# Nanobody design against an ArsR/SmtB transcription factor from Rathayibacter

The nanobody (VHH) covers a surface of two short helical stretches and the loop between them, on an ArsR/SmtB family transcription factor from Rathayibacter. All structures and binding outcomes here come from computational prediction, and none has been measured.

Target: MDAPRDDDHGDLLRAMKALSNPSKVDIIRYLASVPQATGGLIQASTNLARATLNLHLRELEDLHLVTVDVDLPRGQRTGYGPRYSLDVKRLESIADQQKRFLLRLTDDPPSDTGPAGASAR

Starting design: EVQLQASGGGLVQPGGSLRLSCAASGITVSSFAMSWYRQAPGKQREVVATISTKGIPAYQDSVEGRFTISRDMAKNTVYLQMNSLKPEDTAVYFCNAIRVSGNLLNYWGQGTQVTVSS

Folding the sequences together gives this model.
Amino acid sequence: MDAPRDDDHGDLLRAMKALSNPSKVDIIRYLASVPQATGGLIQASTNLARATLNLHLRELEDLHLVTVDVDLPRGQRTGYGPRYSLDVKRLESIADQQKRFLLRLTDDPPSDTGPAGASAR
Amino acid sequence: EVQLQASGGGLVQPGGSLRLSCAASGITVSSFAMSWYRQAPGKQREVVATISTKGIPAYQDSVEGRFTISRDMAKNTVYLQMNSLKPEDTAVYFCNAIRVSGNLLNYWGQGTQVTVSS
């Protein structure tokens, strides 16, 4: 079921919380500067403790902000370090969803002819 | 002004060794994550090795065990020792300094060509 509703905004709110976390932002900014990187390379560039990095990468992957290049279940990835990439389109989608969510929270109830700007495309 | 001057590339036979140097000015290498990247013709630039601000190295899987990143803080220089070179290591190698915390700072050096061919 994919229809957008207020109770469907849980994923958006988790993404917004992740994007406000300084360590997750550092990971994202690093991944925006490379096509892909292993966890060790991310750790070296962000100076995060390994356990913290692993938790952040798991959360970012679960939010679809980060993708992995291995075609194996998560439990079968330990033979080679997976390579992580930023999903830029997903990040842009979250920004758009955040804008739409916040503006609707600030809107008056729908009732009448809005200003000319409100009828603009 | 920040400059990263990479050198030490060249032509080498498979199984050979090269040492790349990246001399930095305008920054202190210990204040940045220092990396070597490479780009082969027609391919995306990829990170090869990084040494953290704490001096901890990390490597791409394909070079681990063969390449060693290190730094000399007195000379403000980062090195990439490349052993057991393979034709697939042929690329232009670039030095990079990145700091993602706070203001994003991301500096690149000019490339140095490494060619592994018989």

Numbering is sequential along each chain, rather than by an antibody scheme. The target's first helix presents Asp26, Arg29 and Tyr30 to the binder's CDR3. The target loop that follows offers Val34 and Pro35 to the framework. The second helix, with target Gly40, Leu41, Ala44 and Ser45, meets CDR1, CDR2 and the framework.

Each trial makes substitutions in the baseline, the best binder so far, and is compared with it.

## Trial 1: T50S/A58M/L104Y

The set T50S/A58M/L104Y is predicted to underperform the baseline by a wide margin. In the baseline, CDR2 residue Thr50 rests against target Ala44, and Ala58 against target Gly40 and Leu41, while Leu104 in CDR3 only grazes target Arg29. The variant has no reliable binding pose. Methionine may be too long to sit so near the helix, but the three effects cannot be separated.

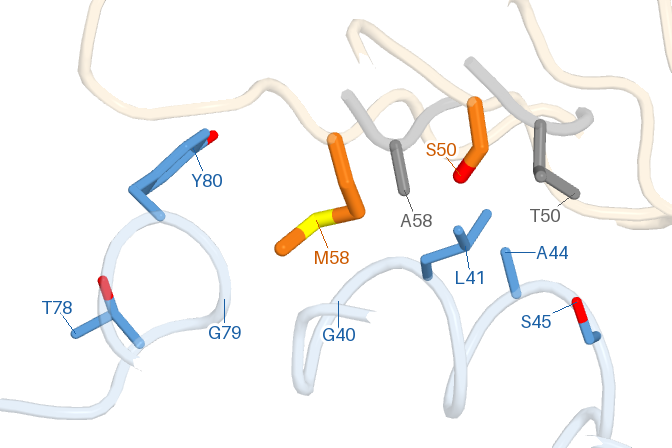
A58M and T50S near target Gly40, Leu41, Ala44 and Ser45, with old side chains in gray, new ones in orange and target residues in blue. These views use one predicted model apiece and draw its polar contacts as dashes; only those that persist from model to model count as bonds in the text.

## Trial 2: T50S

With T50S alone, modelled binding would probably be compromised. Serine keeps threonine's hydroxyl but lacks its methyl, and firm packing on target Ala44 gives way to glancing contact with target Leu41, Ala44 and Ser45. Binder Asp61 gains a hydrogen bond to the backbone of target Gly81, and binder Ile98 settles on target Tyr30, but these do not compensate. The methyl seems to fill useful space.

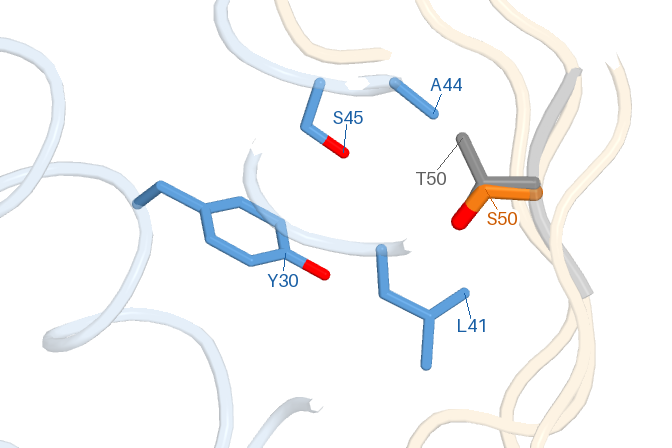
T50S with target Tyr30, Leu41, Ala44 and Ser45.

## Trial 3: I98V

I98V may render the binder far less potent than the baseline, according to the prediction. Ile98 in CDR3 lightly touches target Tyr30, Ser33 and Ser45, and with valine, one carbon shorter, no dependable pose emerges. Such faint contacts do not explain so large a loss.

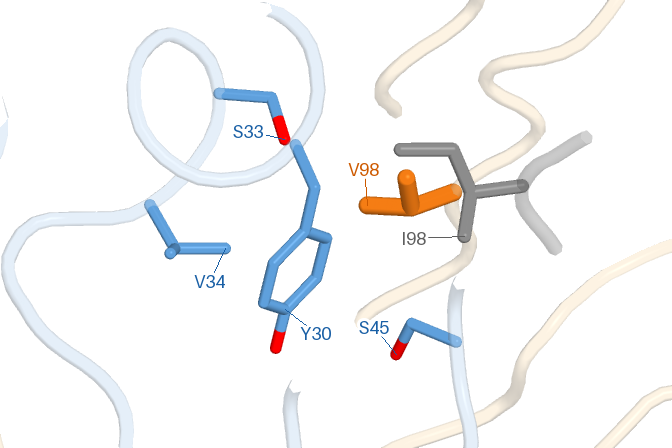
I98V with target Tyr30, Ser33, Val34 and Ser45.

## Trial 4: T53P/Y59F/L104V

The set T53P/Y59F/L104V falls far below the baseline in predicted binding. Thr53 in CDR2 hydrogen-bonds to target Asn47, whereas binder Tyr59 only brushes target Thr38 and Leu41, and binder Leu104 brushes target Arg29. The variant cannot be placed with confidence. Proline removes a hydroxyl and constrains the backbone, a plausible cost, though the other substitutions may contribute.

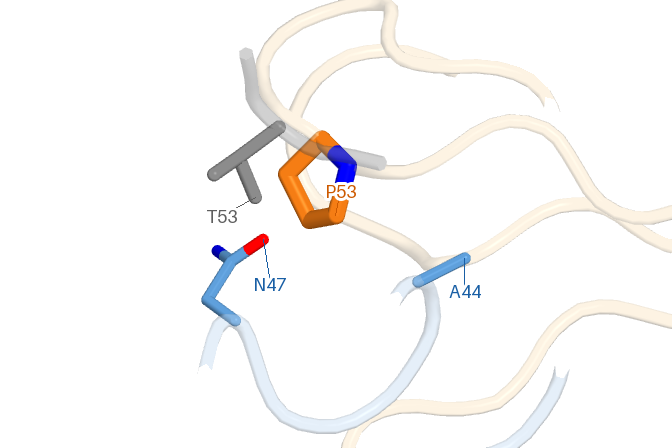
T53P with target Ala44 and Asn47.

## Trial 5: T50L

If T50L were made, binding would be expected to suffer severely. The compact threonine that lies against target Ala44 becomes a longer, wholly nonpolar side chain, and no convincing complex forms. Since serine also does worse, this CDR2 position appears to need a close match in size.

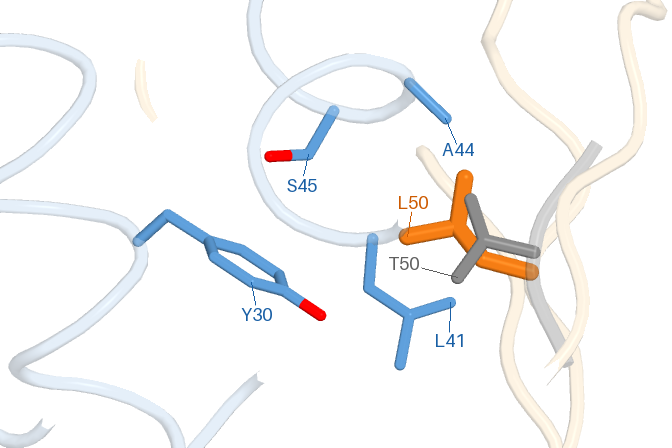
T50L with target Tyr30, Leu41, Ala44 and Ser45.

## Trial 6: A58S/Y59R/G102Q

A58S/Y59R/G102Q may leave the binder much weaker in predicted binding. Serine puts a hydroxyl where binder Ala58 meets target Gly40 and Leu41, and arginine adds a charge where binder Tyr59 skims target Thr38 and Leu41. Glutamine replaces the flexible CDR3 Gly102, whose backbone hydrogen-bonds to target Arg29. The pose becomes uncertain, and any of the three could be responsible.

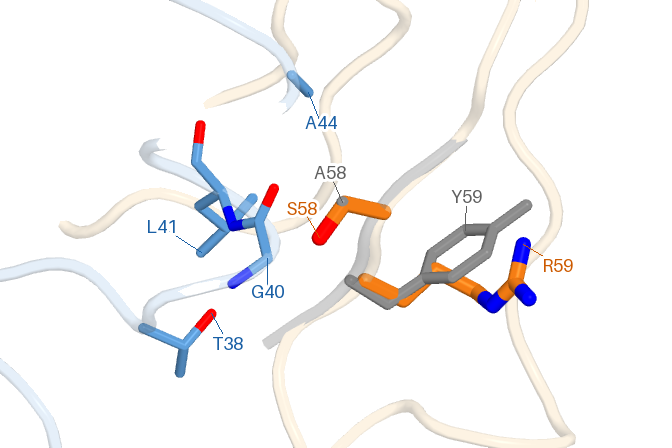
A58S and Y59R, laid onto the earlier design's pose, with target Thr38, Gly40, Leu41 and Ala44.

## Trial 7: T50F

T50F is computed to trail the baseline by a long way. An aromatic ring replaces the threonine beside target Ala44, and no trustworthy pose remains. Leucine and phenylalanine probably overfill a space that serine underfills, making threonine the best fit of the four.

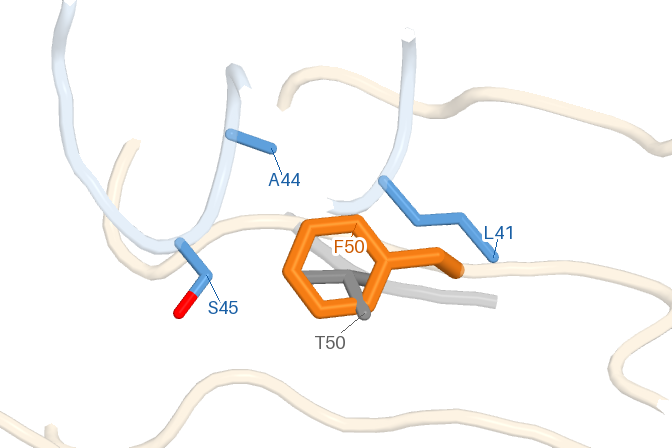
T50F with target Leu41, Ala44 and Ser45.

## Trial 8: A33P

If A33P were made, predicted binding would probably improve. This CDR1 position packs against target Ser45 as either alanine or proline, so the new contacts lie elsewhere. Binder Val47 reaches target Val34, the backbone of binder Tyr59 hydrogen-bonds to target Thr38, and binder Asp61 forms a salt bridge with target Arg83. Proline's ring may stiffen the end of CDR1 and seat the whole face more closely. A33P joins the baseline.

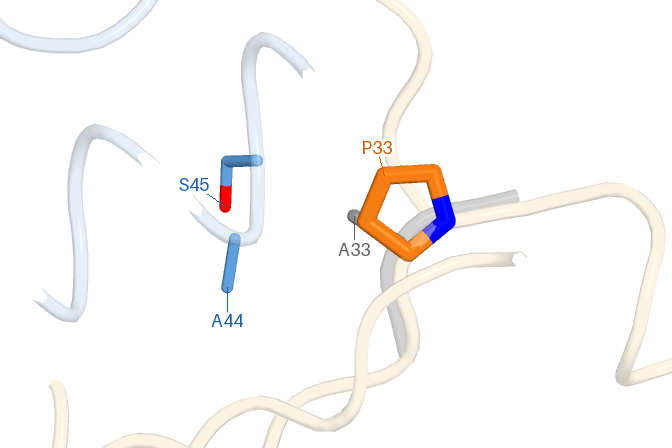
A33P with target Ala44 and Ser45.

## Trial 9: V100Q

V100Q may make the binder far less potent in the model. Val100 in CDR3 nestles among target Asp26, Arg29 and Tyr30, and its backbone hydrogen-bonds to that arginine. With glutamine there is no credible pose. Although the surrounding residues have polar ends, the site seems to suit a compact nonpolar group against their carbon-rich parts.

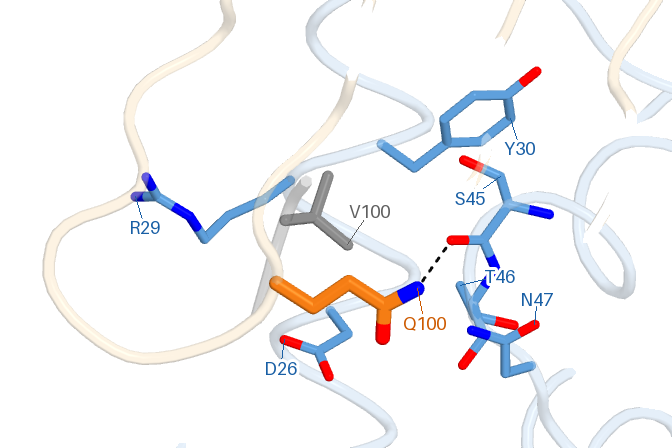
V100Q with target Asp26, Arg29, Tyr30, Ser45, Thr46 and Asn47.

## Trial 10: I56T

I56T is predicted to roughly match the baseline. Both isoleucine and the smaller, polar threonine make only marginal contact with target Ala44, suggesting that this CDR2 position lies at the rim of the interface. The baseline keeps Ile56.

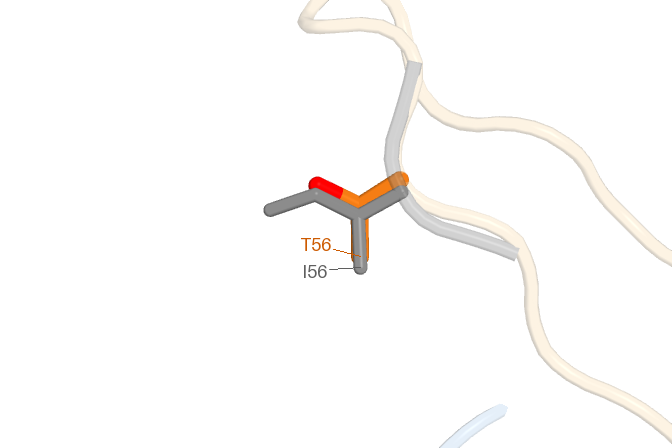
I56T, with no target residue close enough to be drawn.

## Trial 11: L104D

With L104D, computed binding would probably be impaired. Binder Leu104 grazes target Arg29, and although aspartate could in principle pair with that charge, it makes no lasting target contact. Binder Ile98 gains packing on target Ser45, but binder Val100 loses its packing on target Arg29, and the backbone bond from binder Tyr59 to target Thr38 disappears. An opposite charge nearby does not guarantee a salt bridge.

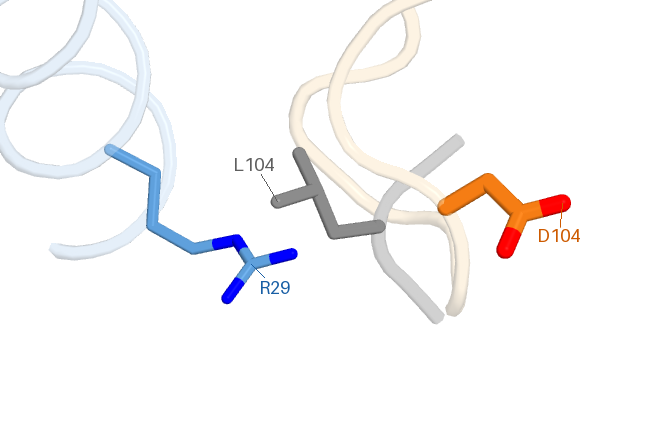
L104D with target Arg29.

## Trial 12: I98L

I98L may render the binder more potent than the baseline, as modelled. Here binder Ile98 only skims target Ser33, whereas leucine lies against target Tyr30, and binder Leu104 now packs on target Arg29 as well. Leucine has the same volume but branches farther from the backbone, which may help it reach the ring. I98L is carried forward alongside A33P.

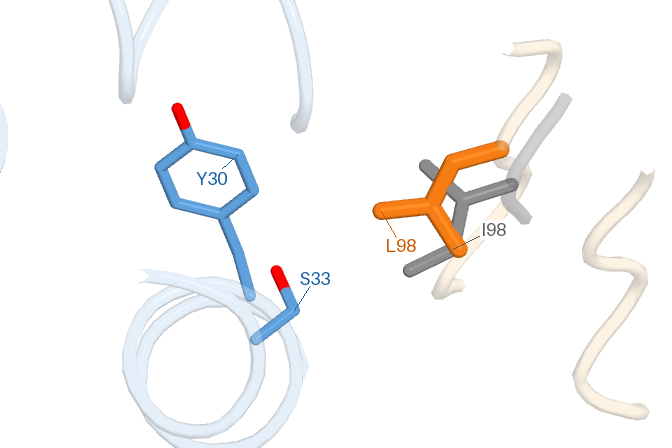
I98L with target Tyr30 and Ser33.

## Trial 13: V100S

V100S is predicted to underperform the baseline badly. Serine lacks the branched nonpolar group that valine sets against target Asp26, Arg29 and Tyr30, and the complex is no longer confidently modelled. A shorter and a longer polar residue both do poorly, which suggests that valine's nonpolar bulk matters.

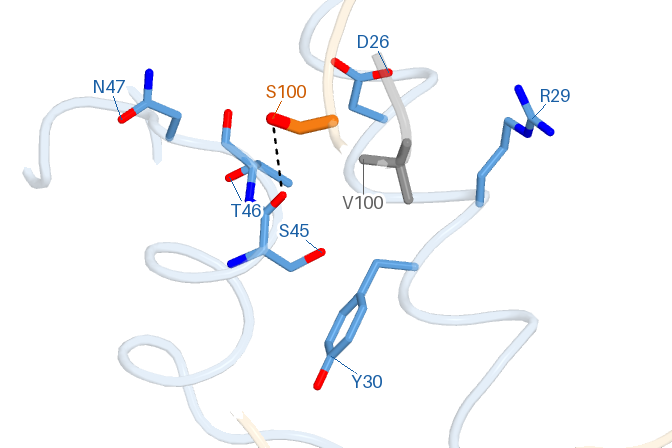
V100S with target Asp26, Arg29, Tyr30, Ser45, Thr46 and Asn47.

## Trial 14: L98I/V100A/N103S

If L98I/V100A/N103S were made, predicted binding would probably drop sharply. The restored Ile98 packs on target Tyr30 and Ser45, and binder position 103 still just touches target Arg29. Ala100, however, keeps only faint contact with target Asp26, losing valine's packing and backbone bond.

Binder Ser101 gains a backbone hydrogen bond to target Arg29, but binder Gly102 loses its own. Binder Tyr59 and Asp61 also lose their contacts with target Thr38 and Arg83, respectively. V100A is a likely contributor given the other results at that position, though it is not isolated.

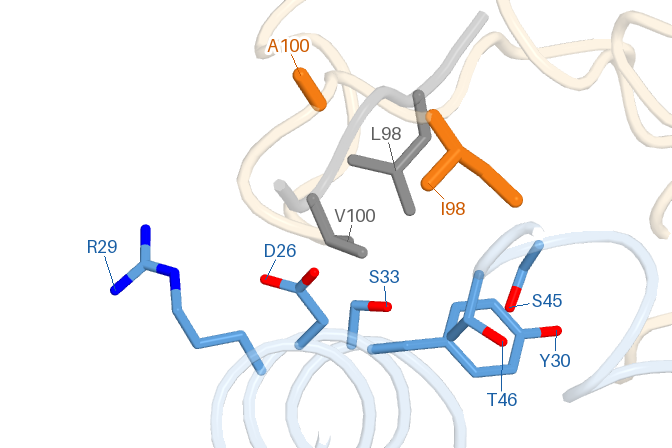
V100A and L98I with target Asp26, Arg29, Tyr30, Ser33, Ser45 and Thr46.

## Trial 15: I56L

I56L may leave the binder about as potent as the baseline in prediction. Leucine, like isoleucine and threonine, scarcely reaches target Ala44, so neither branching nor polarity seems to matter much here. Ile56 stays.

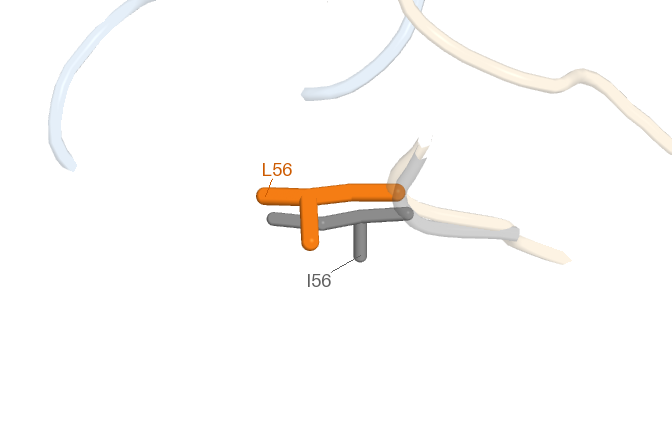
I56L, with no target residue close enough to be drawn.

## Trial 16: L98W

L98W ranks below the baseline in predicted binding. Tryptophan keeps leucine's contact with target Tyr30 and adds one with target Ser33. Target Arg29, however, loses both its hydrogen bond to the binder's Gly102 backbone and its packing with binder Leu104. The large ring may push the rest of CDR3 out of place.

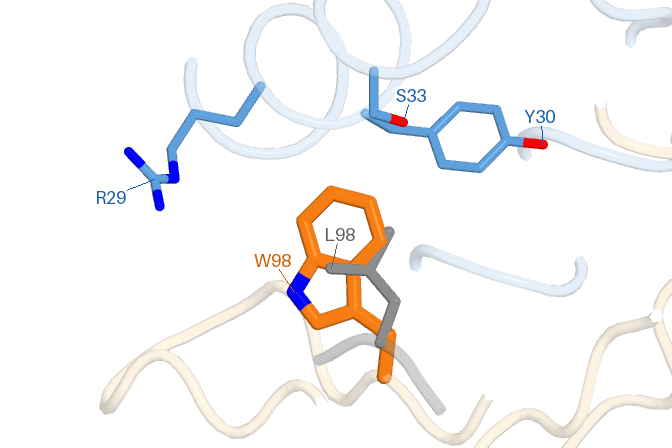
L98W with target Arg29, Tyr30 and Ser33.

## Trial 17: Y59W/N103D/L104Y

With Y59W/N103D/L104Y, binding would be expected to improve. Binder Trp59 retains the backbone hydrogen bond to target Thr38. Binder Asp103 touches target Arg29 as lightly as asparagine does, and binder Tyr104 packs on that arginine as leucine does.

These unchanged contacts do not explain the gain. A nearby negative charge or an aromatic face could suit the arginine, but no single substitution can be credited, and L104Y also belongs to the poorly ranked set in trial 1. All three enter the baseline.

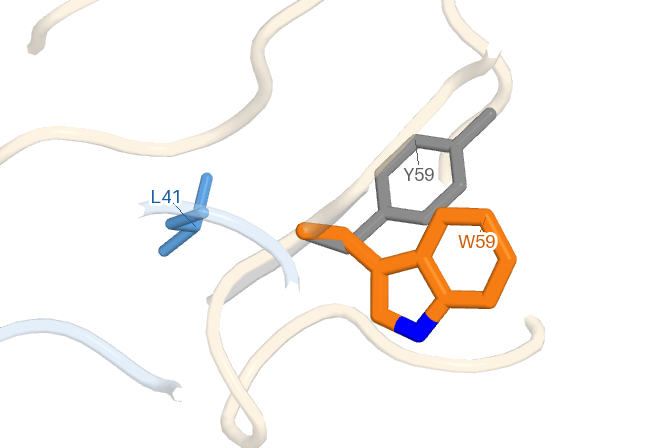
Y59W with target Leu41.

## The best design

The best design carries A33P/Y59W/I98L/N103D/L104Y. It is predicted to bind far better than the starting design, with a confidently modelled interface.

Final design: EVQLQASGGGLVQPGGSLRLSCAASGITVSSFPMSWYRQAPGKQREVVATISTKGIPAWQDSVEGRFTISRDMAKNTVYLQMNSLKPEDTAVYFCNALRVSGDYLNYWGQGTQVTVSS

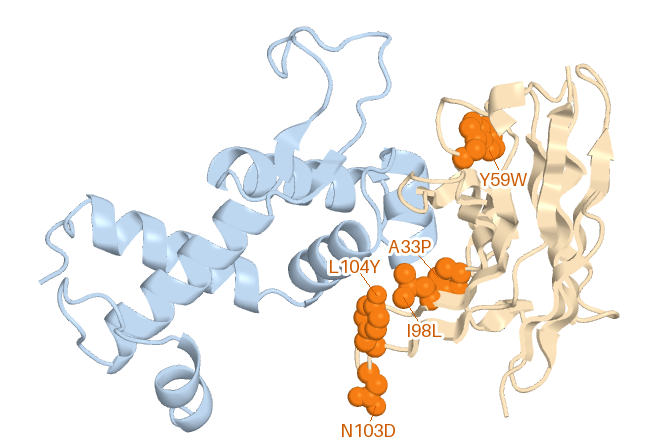
The whole final complex, with the target in pale blue, the binder in pale orange and side chains that differ from the start as orange spheres.

## What this target wants from a binder

At the target's Asp26, Arg29 and Tyr30, the predictions favor nonpolar CDR3 side chains of well-matched size. Valine at binder position 100 meets all three, and leucine at 98 lies on the tyrosine. The backbones of binder Val100 and Gly102 hydrogen-bond to the arginine, while binder Tyr104 packs against it.

Along the second helix, the predictions favor compact binder residues: Pro33 on target Ser45, Thr50 and Ser52 on target Ala44, and Ala58 on target Gly40 and Leu41. The framework's Tyr37, Gln44 and Val47 cover target Val34, Pro35 and Leu41. Binder Gln60 and the backbone of binder Trp59 add hydrogen bonds to the target loop, at the Gln36 backbone and Thr38 respectively. Of these positions, only 33 and 50 are tested singly.

The predictions argue against shrinking or enlarging binder Thr50, replacing Val100 with a polar residue, using valine or tryptophan at 98, and placing aspartate at 104. Position 56 accepts both alternatives tried. Overall, they favor a close fit that preserves CDR3's hold on target Arg29 over simply adding bulk.